Side-chain changes in a minibinder against an Actinomycetota transcriptional repressor

The target is a transcriptional repressor from an Actinomycetota bacterium, possibly a single domain of it: MRAVTSACERAEWARHCDTAMRDAGLRAGGARQAVVQLLARQDCCLSAHEIHDALAAEPGPTPGMASVYRALETLTNLHLVHKVDLGGQVAKYEPAHPGGDHHHHAVCRECGAVVPIEDDGVEMAIHAMADRLAFDVEAHDITLRGRCARCAGVR

The starting design is a 91-residue minibinder: SEETRRFMEEVQRIIDRVAARFFEDPDDWDVLFLEKTERVAKLKARLITDDEEKVRRVAEEVKRALGGFEVRLEMKKKAPGFYSLDMEVRR

Predicted structure:
């Protein structure tokens, strides 16, 4: 588990995004570039509206909501971001770093809370299972769905 | 390959020429290639507009402009103001 994603790692992800989008036939710039640069500056899991609001707070032209959605579809289709499925609640997005970031989440179906999961034990268990199956795991992401402690009344 | 790149560029150029007749701002449309070979391109032409009838006209014009190819095209509304023309184009 890393405390801080390095500036080098974030810059590398952004360059990878630029290359992938160009290879997919997309023109440089526009809302796509703005979203990539925003996500490269932080590690937050953001909804489309949160992304739009953050871009609106920056100097320069602000992409419209439809353009933000299109940019996110691009990044999702190219496997450059993870879309956290909330089962009818607001989806959130985070970079898909090739350098080993863990992209596991717990999603509360009642309040919509999205809690990132970073646990070495989970990673070890996944790899141990892959070894037992002789399965070459190229990627994994796990979403736990249920109710958070607050909504379940456990606390 | 060079042949795949030329095919992609030809399809892109045709779609761009149609879209430019309907959209003043070039940021209101793009073309995303998902798969491509020398003979087949799977792509999305993506449009930013509140005018669904414009999207239908663009779809008709794109299909006509690609008349030298075998084209499958499906129009989808992805979000308010965001449409996709999902296409498979065969040489």
């Amino acid at each position: 588990m890393r405390a801080v994603t390095s500036a080098c790692e974030r810059a590398e992800w952004a360059r990878h995004c630029d290359t992938a989008m160009r290879d997919a036939g997309l023109r440089a710039g526009g809302a796509r570039q703005a979203v990539v640069q925003l996500l490269a500056r932080q590690d937050c899991c953001l909804s489309a509206h949160e992304i739009h609001d953050a871009l609106a707070a920056e100097p320069g032209p602000t992409p419209g909501m439809a353009s933000v959605y299109r940019a996110l579809e691009t990044l999702t289709n190219l496997h450059l971001v993870h879309k956290v499925d909330l089962g009818g609640q607001v989806a959130k997005y985070e970079p898909a770093h090739p350098g080993g970031d863990h992209h596991h989440h717990a999603v509360c179906r009642e309040c919509g809370a999205v809690v990132p999961i970073e646990d070495d034990g989970v990673e070890m268990a996944i790899h141990a299972m892959a070894d037992r199956l002789a399965f070459d795991v190229e990627a994994h992401d796990i979403t736990l769905r249920g109710r958070c402690a607050r909504c379940a009344g456990v606390r | 390959s060079e042949e795949t790149r030329r095919f992609m560029e030809e399809v892109q150029r045709i779609i761009d020429r149609v879209a430019a007749r309907f959209f003043e701002d070039p940021d209101d449309w793009d073309v995303l290639f998902l798969e491509k070979t020398e003979r087949v391109a799977k792509l999305k032409a993506r449009l930013i507009t509140d005018d669904e009838e414009k999207v239908r006209r663009v779809a008709e014009e794109v299909k006509r402009a690609l008349g030298g190819f075998e084209v499958r095209l499906e129009m989808k509304k992805k979000a308010p103001g965001f449409y996709s023309l999902d296409m498979e184009v065969r040489r």

The site on the target comprises the helical residues Ala24, Arg32, Ala66, Ser67, Tyr69, Arg70, Glu73, Thr74, Asn77 and Leu78, together with the loop residues Gly25, Leu26 and Arg27. It mixes charged and nonpolar surface, and the binder faces it mainly with its β-strands and an adjoining loop. All structures and outcomes here are computed, with prediction rather than assay deciding each verdict. Every round mutates the parent, meaning the best design so far, and is compared with it.

Round 1 introduces p.Gln12Lys + p.Lys78Tyr, and the variant is expected to be a much weaker binder. In the parent, Gln12 of the first helix only grazes target Gly25, while Lys78 of the third strand forms a salt bridge with target Glu73. The variant cannot be placed reliably on the target. Tyrosine lacks the charge for that bridge, a plausible cause, although this round cannot separate the mutations. The starting design remains the parent.

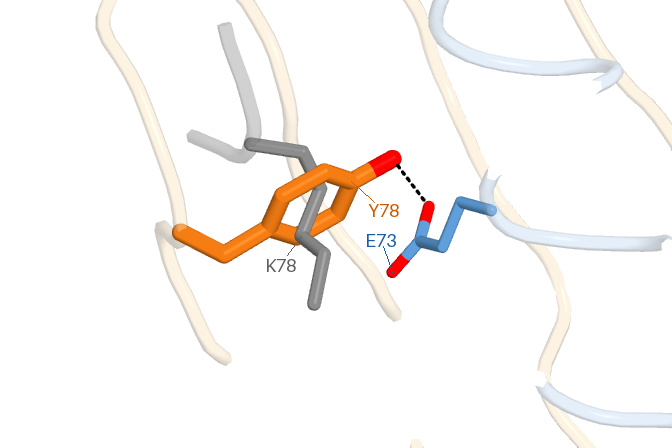
Binder p.Lys78Tyr beside target Glu73, with the old side chain gray, the new one orange and target residues blue. These views use one predicted model apiece and draw its polar contacts as dashes; the description keeps to bonds found in a majority of the models.

In round 2, p.Gln12Phe is expected to leave affinity essentially unchanged. Where the glutamine brushed target Gly25, the phenylalanine packs against target Met65, Ala66 and Tyr69, a suitably nonpolar patch. The binder adopts a different pose, however, so these contacts belong to another arrangement and do not simply add to the old interface. The mutation is not kept.

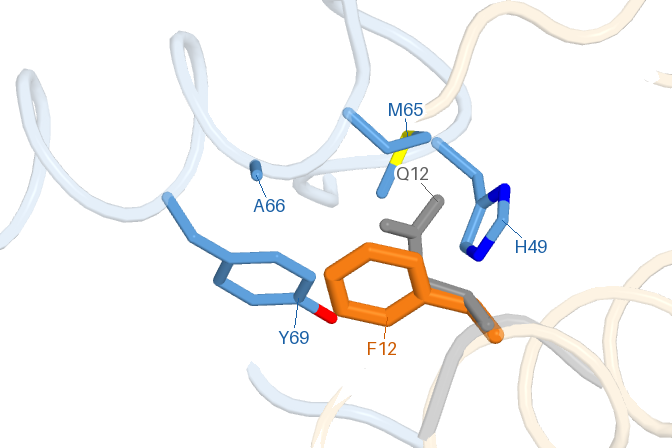
The p.Gln12Phe site near target His49, Met65, Ala66 and Tyr69, with the old binder laid onto the new pose.

Round 3 combines p.Asp28Phe + p.Phe33Met, which is predicted to destabilize the complex severely. The parent's loop residue Asp28 lies at the fringe of target Arg70, and Phe33 in the first strand makes a backbone-to-backbone hydrogen bond with target Ala24. No dependable pose emerges for the variant, which is discarded. Methionine could make the same backbone bond, so lost negative charge near the arginine or altered packing within the binder may be responsible.

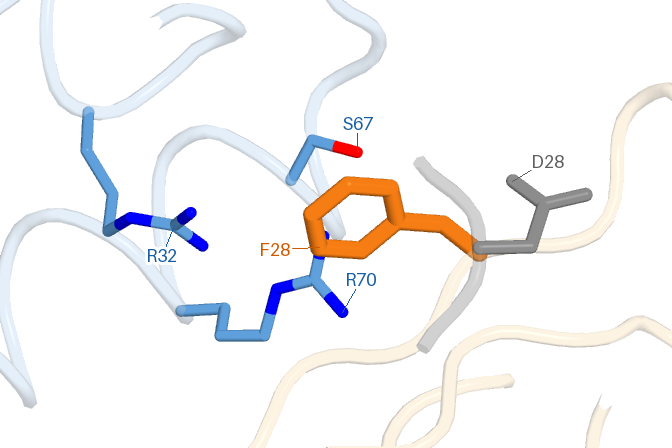
Binder p.Asp28Phe, overlaid on the parent's pose, with target Arg32, Ser67 and Arg70.

The mutations of round 4, p.Asp30Asn + p.Val31Ala, are expected to reduce affinity sharply. Both lie in the first strand. Asp30 packs against target Leu26 and Arg70 and forms salt bridges with target Arg32 and Arg70, whereas Val31 only skims target Ala24, Gly25 and Leu26. The variant's placement is uncertain, and it is dropped. Asparagine keeps the shape of aspartate without its charge, and alanine favors strands less than valine does, so either could contribute.

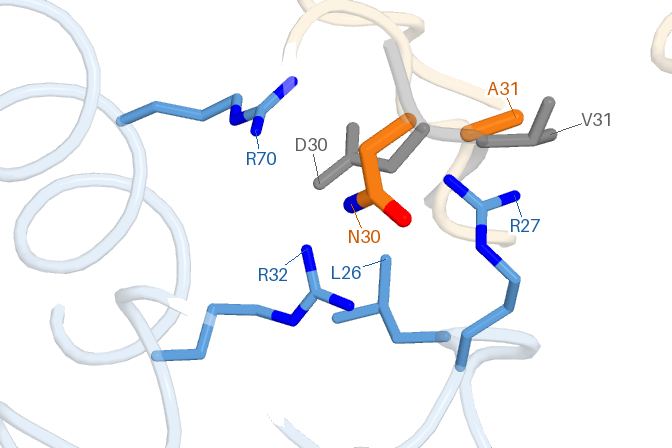
Binder p.Asp30Asn + p.Val31Ala, overlaid on the parent's pose, with target Leu26, Arg27, Arg32 and Arg70.

With p.Trp29Gln + p.Phe82Gln, round 5 yields what is expected to be a weaker binder. Trp29 in the first strand hydrogen-bonds to target Arg27 through its backbone, and Phe82 in the fourth strand lies against target Ala66, Tyr69, Arg70 and Glu73. The variant has no well-defined pose and is not retained. Glutamine probably covers that helical surface less well than a ring, but the loss of tryptophan may matter too.

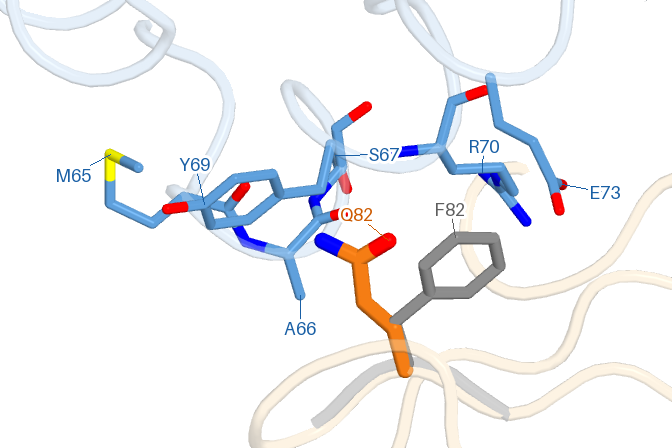
Binder p.Phe82Gln, overlaid on the parent's pose, with target Met65, Ala66, Ser67, Tyr69, Arg70 and Glu73.

Round 6 tests p.Val31Glu, and the complex is predicted to be greatly destabilized. The valine's slight contacts with target Ala24, Gly25 and Leu26 hardly explain why the variant, which is rejected, has no reliable pose. A possible reading is that a compact, β-branched residue supports the strand beside binder Asp30 in a way that a long, charged one cannot.

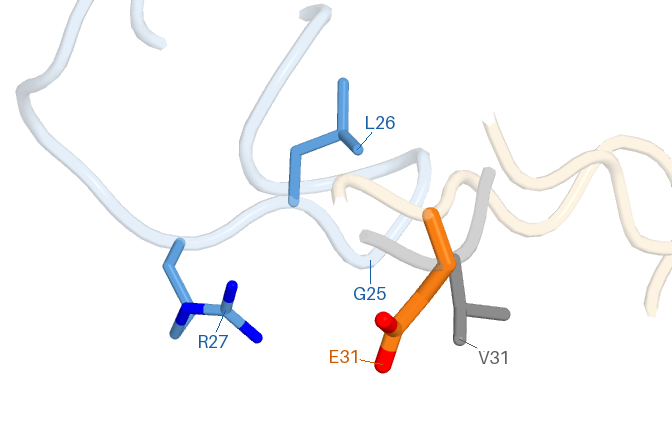
Binder p.Val31Glu, overlaid on the parent's pose, with target Gly25, Leu26 and Arg27.

In round 7, p.Lys78Tyr alone is expected to reduce affinity greatly. The lysine's salt bridge with target Glu73 is no longer possible, and no trustworthy pose replaces the parent's. This mutation is thus sufficient for a loss like that of round 1, without any change at position 12. Lys78 stays.

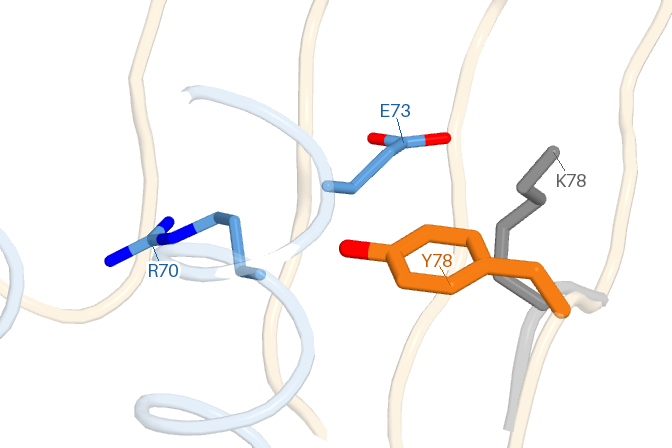
Binder p.Lys78Tyr, overlaid on the parent's pose, with target Arg70 and Glu73.

Round 8 makes p.Asp30Pro, giving a design expected to be a far weaker binder. Proline removes the carboxylate that paired with target Arg32 and Arg70, and it also lacks the backbone amide hydrogen used in strand pairing. Either defect could explain why the variant finds no settled position, and it is set aside.

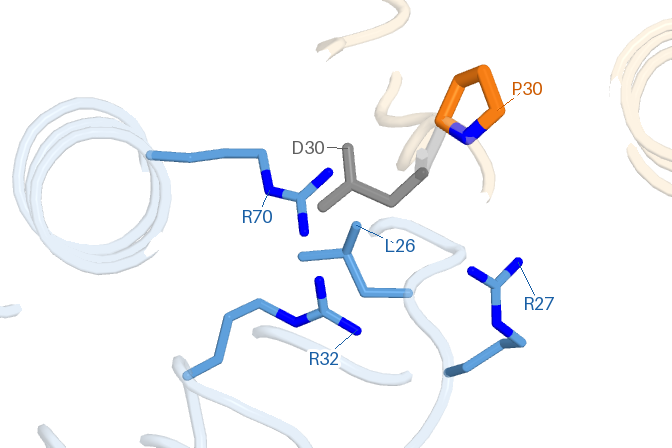
Binder p.Asp30Pro, overlaid on the parent's pose, with target Leu26, Arg27, Arg32 and Arg70.

The round 9 mutation, p.Lys78Asn, is predicted to destabilize the complex strongly. Asparagine is polar but short and neutral, unable to reproduce the salt bridge to target Glu73, and the pose is again uncertain. Since a large aromatic residue and a small amide fare alike, the position probably needs lysine's positive charge and reach. The parent is unchanged.

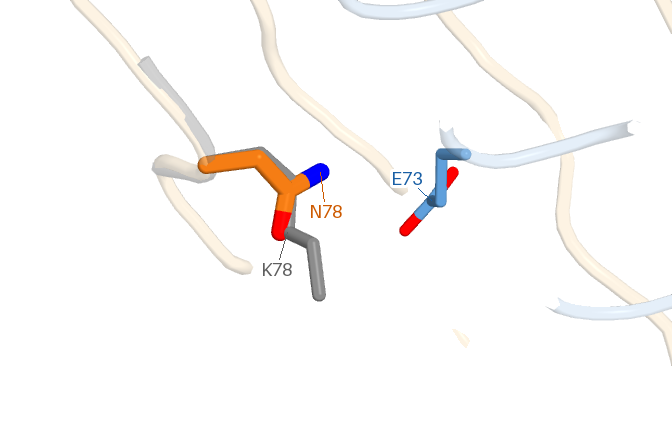
Binder p.Lys78Asn, overlaid on the parent's pose, with target Glu73.

For round 10, p.Arg46Val + p.Phe82Tyr is expected to reduce affinity heavily. Arg46, in the second strand, packs against and hydrogen-bonds with target Arg70, forms a salt bridge with Glu73 and hydrogen-bonds to Thr74, although it also sits near the like charges of target Arg32 and Arg70. Valine can make none of the polar side-chain contacts, while tyrosine keeps the ring that covers the target helix. Suspicion therefore falls on valine, without proof. The variant lacks a credible pose and is abandoned.

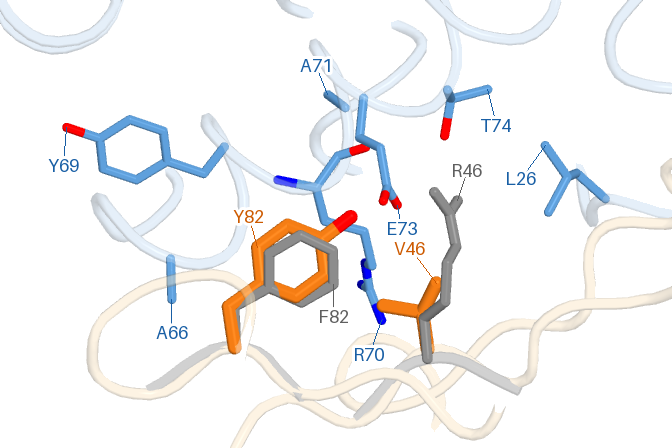
Binder p.Arg46Val + p.Phe82Tyr, overlaid on the parent's pose, with target Leu26, Ala66, Tyr69, Arg70, Ala71, Glu73 and Thr74.

Round 11 examines p.Asp30Tyr, and a much weaker binder is expected. A bulky neutral ring replaces the small acid between target Arg32 and Arg70, and the variant cannot be positioned with confidence. Asparagine, proline and tyrosine differ widely in shape but all lack negative charge, suggesting that charge is what this position supplies. Asp30 is retained.

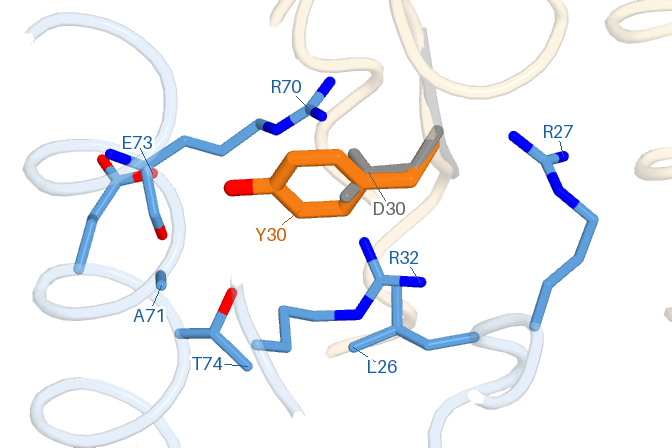
Binder p.Asp30Tyr, overlaid on the parent's pose, with target Leu26, Arg27, Arg32, Arg70, Ala71, Glu73 and Thr74.

In round 12, p.Ile48Phe is predicted to destabilize the complex markedly. Ile48 of the second strand rests against target Ala66 and Arg70, whereas the phenylalanine variant has no dependable pose. Both residues are hydrophobic, so the likely difficulty is fitting a larger, rigid ring into this space. The starting design is still the parent.

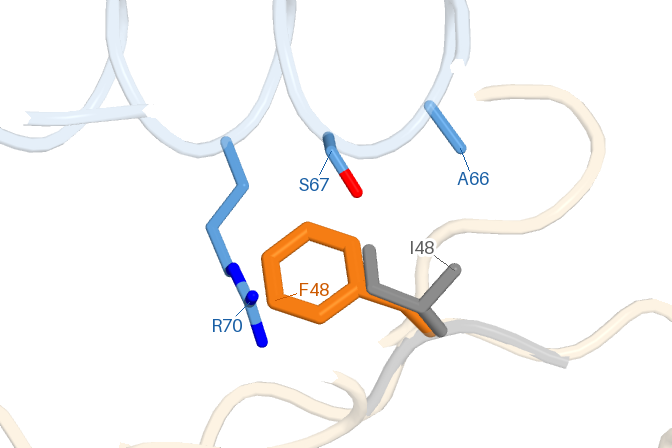
Binder p.Ile48Phe, overlaid on the parent's pose, with target Ala66, Ser67 and Arg70.

Round 13 introduces p.Met8Arg, and the variant is expected to be a much stronger binder. Met8, in the first helix, has no persistent contact with the target, and the arginine merely grazes target Gly25. These contacts do not explain so large a gain, which may arise indirectly, perhaps through the way the helix sits against the rest of the binder. This variant becomes the parent.

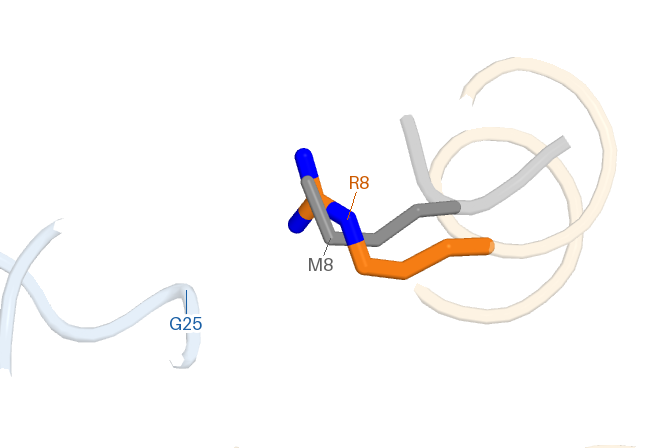
Binder p.Met8Arg beside target Gly25.

In round 14, p.Arg46Gln + p.Phe82Tyr is expected to enhance affinity. Gln46 preserves the arginine's packing and backbone hydrogen bond with target Arg70 and its hydrogen bond to Thr74. It gives up the salt bridge to target Glu73 but also removes a positive charge from beside Arg32 and Arg70. Tyr82 keeps the phenylalanine's packing against target Ala66, Tyr69, Arg70 and Glu73 and adds a hydrogen bond to Glu73. Nearby, binder Asp30 gains a salt bridge with target Arg27 and stops packing against Arg70.

Relief of repulsion and the new bonds may all help, and neither mutation can be credited alone. The contrast with round 10 suggests that position 46 needs a hydrogen-bonding side chain more than a charge, although the parents also differ at position 8. Both mutations are carried forward.

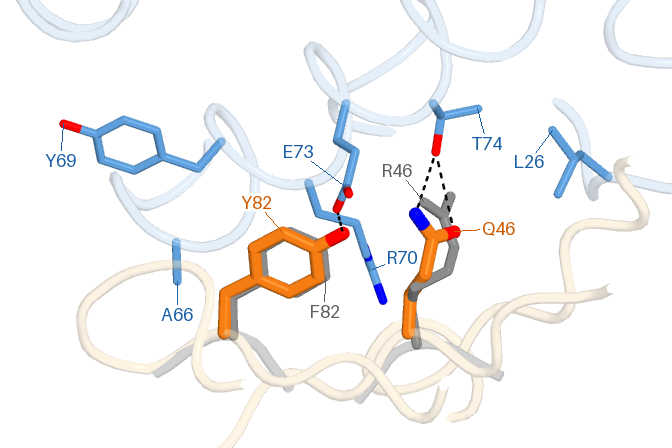
Binder p.Arg46Gln + p.Phe82Tyr with target Leu26, Ala66, Tyr69, Arg70, Glu73 and Thr74.

Round 15 tests p.Ala41Ile, which is predicted neither to stabilize nor to destabilize the complex appreciably. Neither residue at this second-strand position makes lasting contact with the target, so the added hydrophobic bulk apparently has nothing there to engage. The parent keeps alanine.

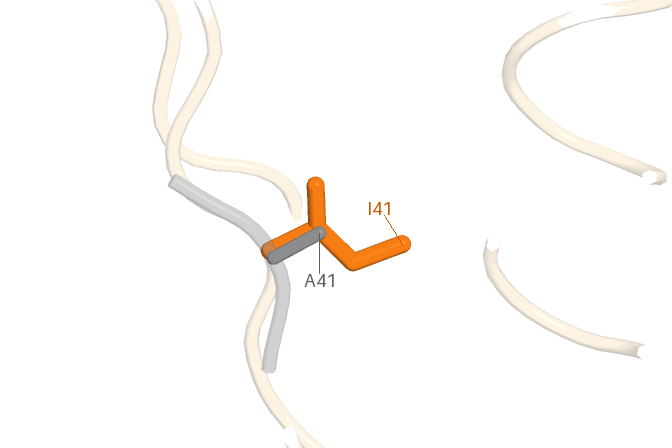
Binder p.Ala41Ile, with no target residue close enough to be drawn.

The round 16 variant, p.Glu9Asp + p.Val31Thr, is expected to bind about as well as the parent. Position 9 in the first helix stays clear of the target with either acid. Val31 lightly touches target Ala24 and Leu26, and Thr31 only Leu26. Unlike glutamate, threonine preserves valine's β-branched shape, which may be why it is tolerated. Neither mutation is adopted.

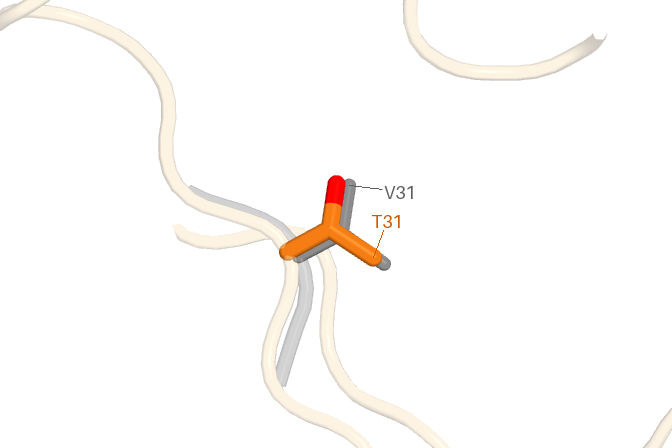
Binder p.Val31Thr, with no target residue close enough to be drawn.

In round 17, p.Ala65Gly is expected to have little effect on affinity. This position in the binder's second helix has no steady target contact before or after. Glycine generally weakens helices, but no such cost is evident in the prediction. The parent stands.

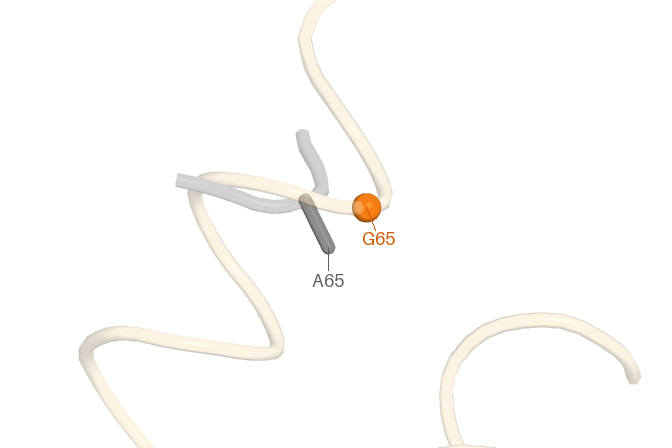
Binder p.Ala65Gly, with no target residue close enough to be drawn.

Round 18 pairs p.Asp28Leu + p.Leu32Ile, and the complex is predicted to be substantially destabilized. Leu28 grazes target Arg70 as the aspartate did, and Ile32 in the first strand packs against target Thr74 and Leu78 as the leucine does in this parent. The unchanged partners leave the loss unexplained. As in round 3, an acid near Arg70 gives way to a hydrophobic residue, but a poorer fit of isoleucine is also possible. The variant is rejected.

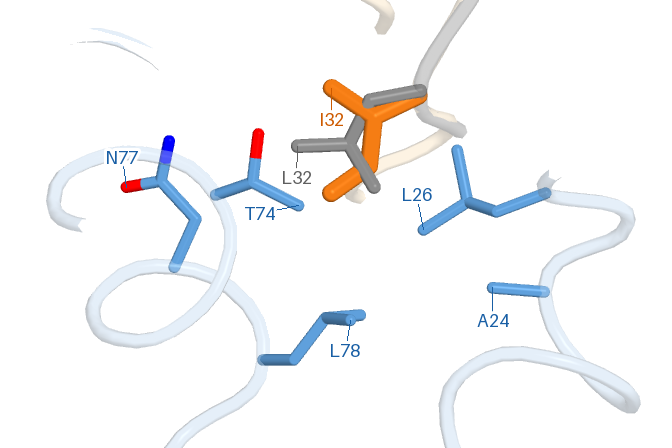
Binder p.Leu32Ile with target Ala24, Leu26, Thr74, Asn77 and Leu78.

The best design overall is that of round 14, carrying p.Met8Arg + p.Arg46Gln + p.Phe82Tyr. Its interface is modelled with confidence, and it is expected to be a far stronger binder than the starting design.

Its sequence is: SEETRRFREEVQRIIDRVAARFFEDPDDWDVLFLEKTERVAKLKAQLITDDEEKVRRVAEEVKRALGGFEVRLEMKKKAPGYYSLDMEVRR

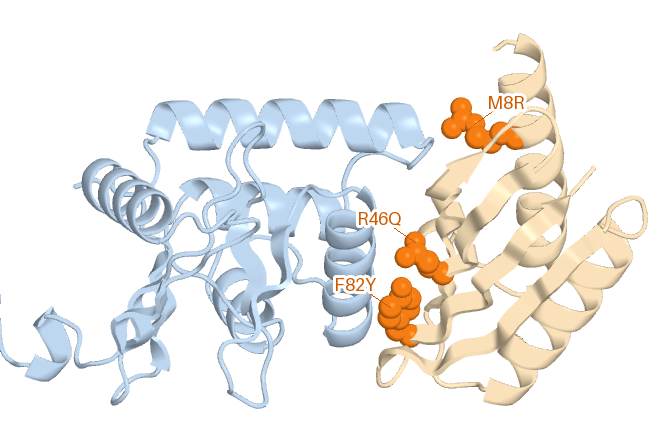
The whole final complex, with the target pale blue, the binder pale orange and the side chains that differ from the start as orange spheres.

The predictions favor a binder that complements both charged parts of this site. A small acid at binder position 30 pairs with target Arg27, Arg32 and Arg70, while the backbones of binder Pro26 and Trp29 bond to Arg27 and that of Asp27 to Arg70. Target Glu73 is met by binder Lys78 and by Lys44, which is untested. Between these regions, neutral, hydrogen-bonding Gln46 is favored in combination with aromatic Tyr82. Nonpolar packing comes from binder Ile48 on target Ala66 and Arg70, Leu32 on Thr74 and Leu78, and the untested Leu34 on Asn77 and Ala79 on Tyr69. Arginine is strongly preferred to methionine at binder position 8, for reasons the contacts do not reveal.

The predictions argue against removing the charge at binder position 30 or 78, placing phenylalanine at 48, or exchanging the β-branched residue at 31 for glutamate. Hydrophobic residues at 28, isoleucine at 32, valine at 46 and glutamine at 82 also warrant caution, although each is seen only alongside another mutation. The changes tried at positions 9, 41 and 65, away from the target, offer no predicted gain.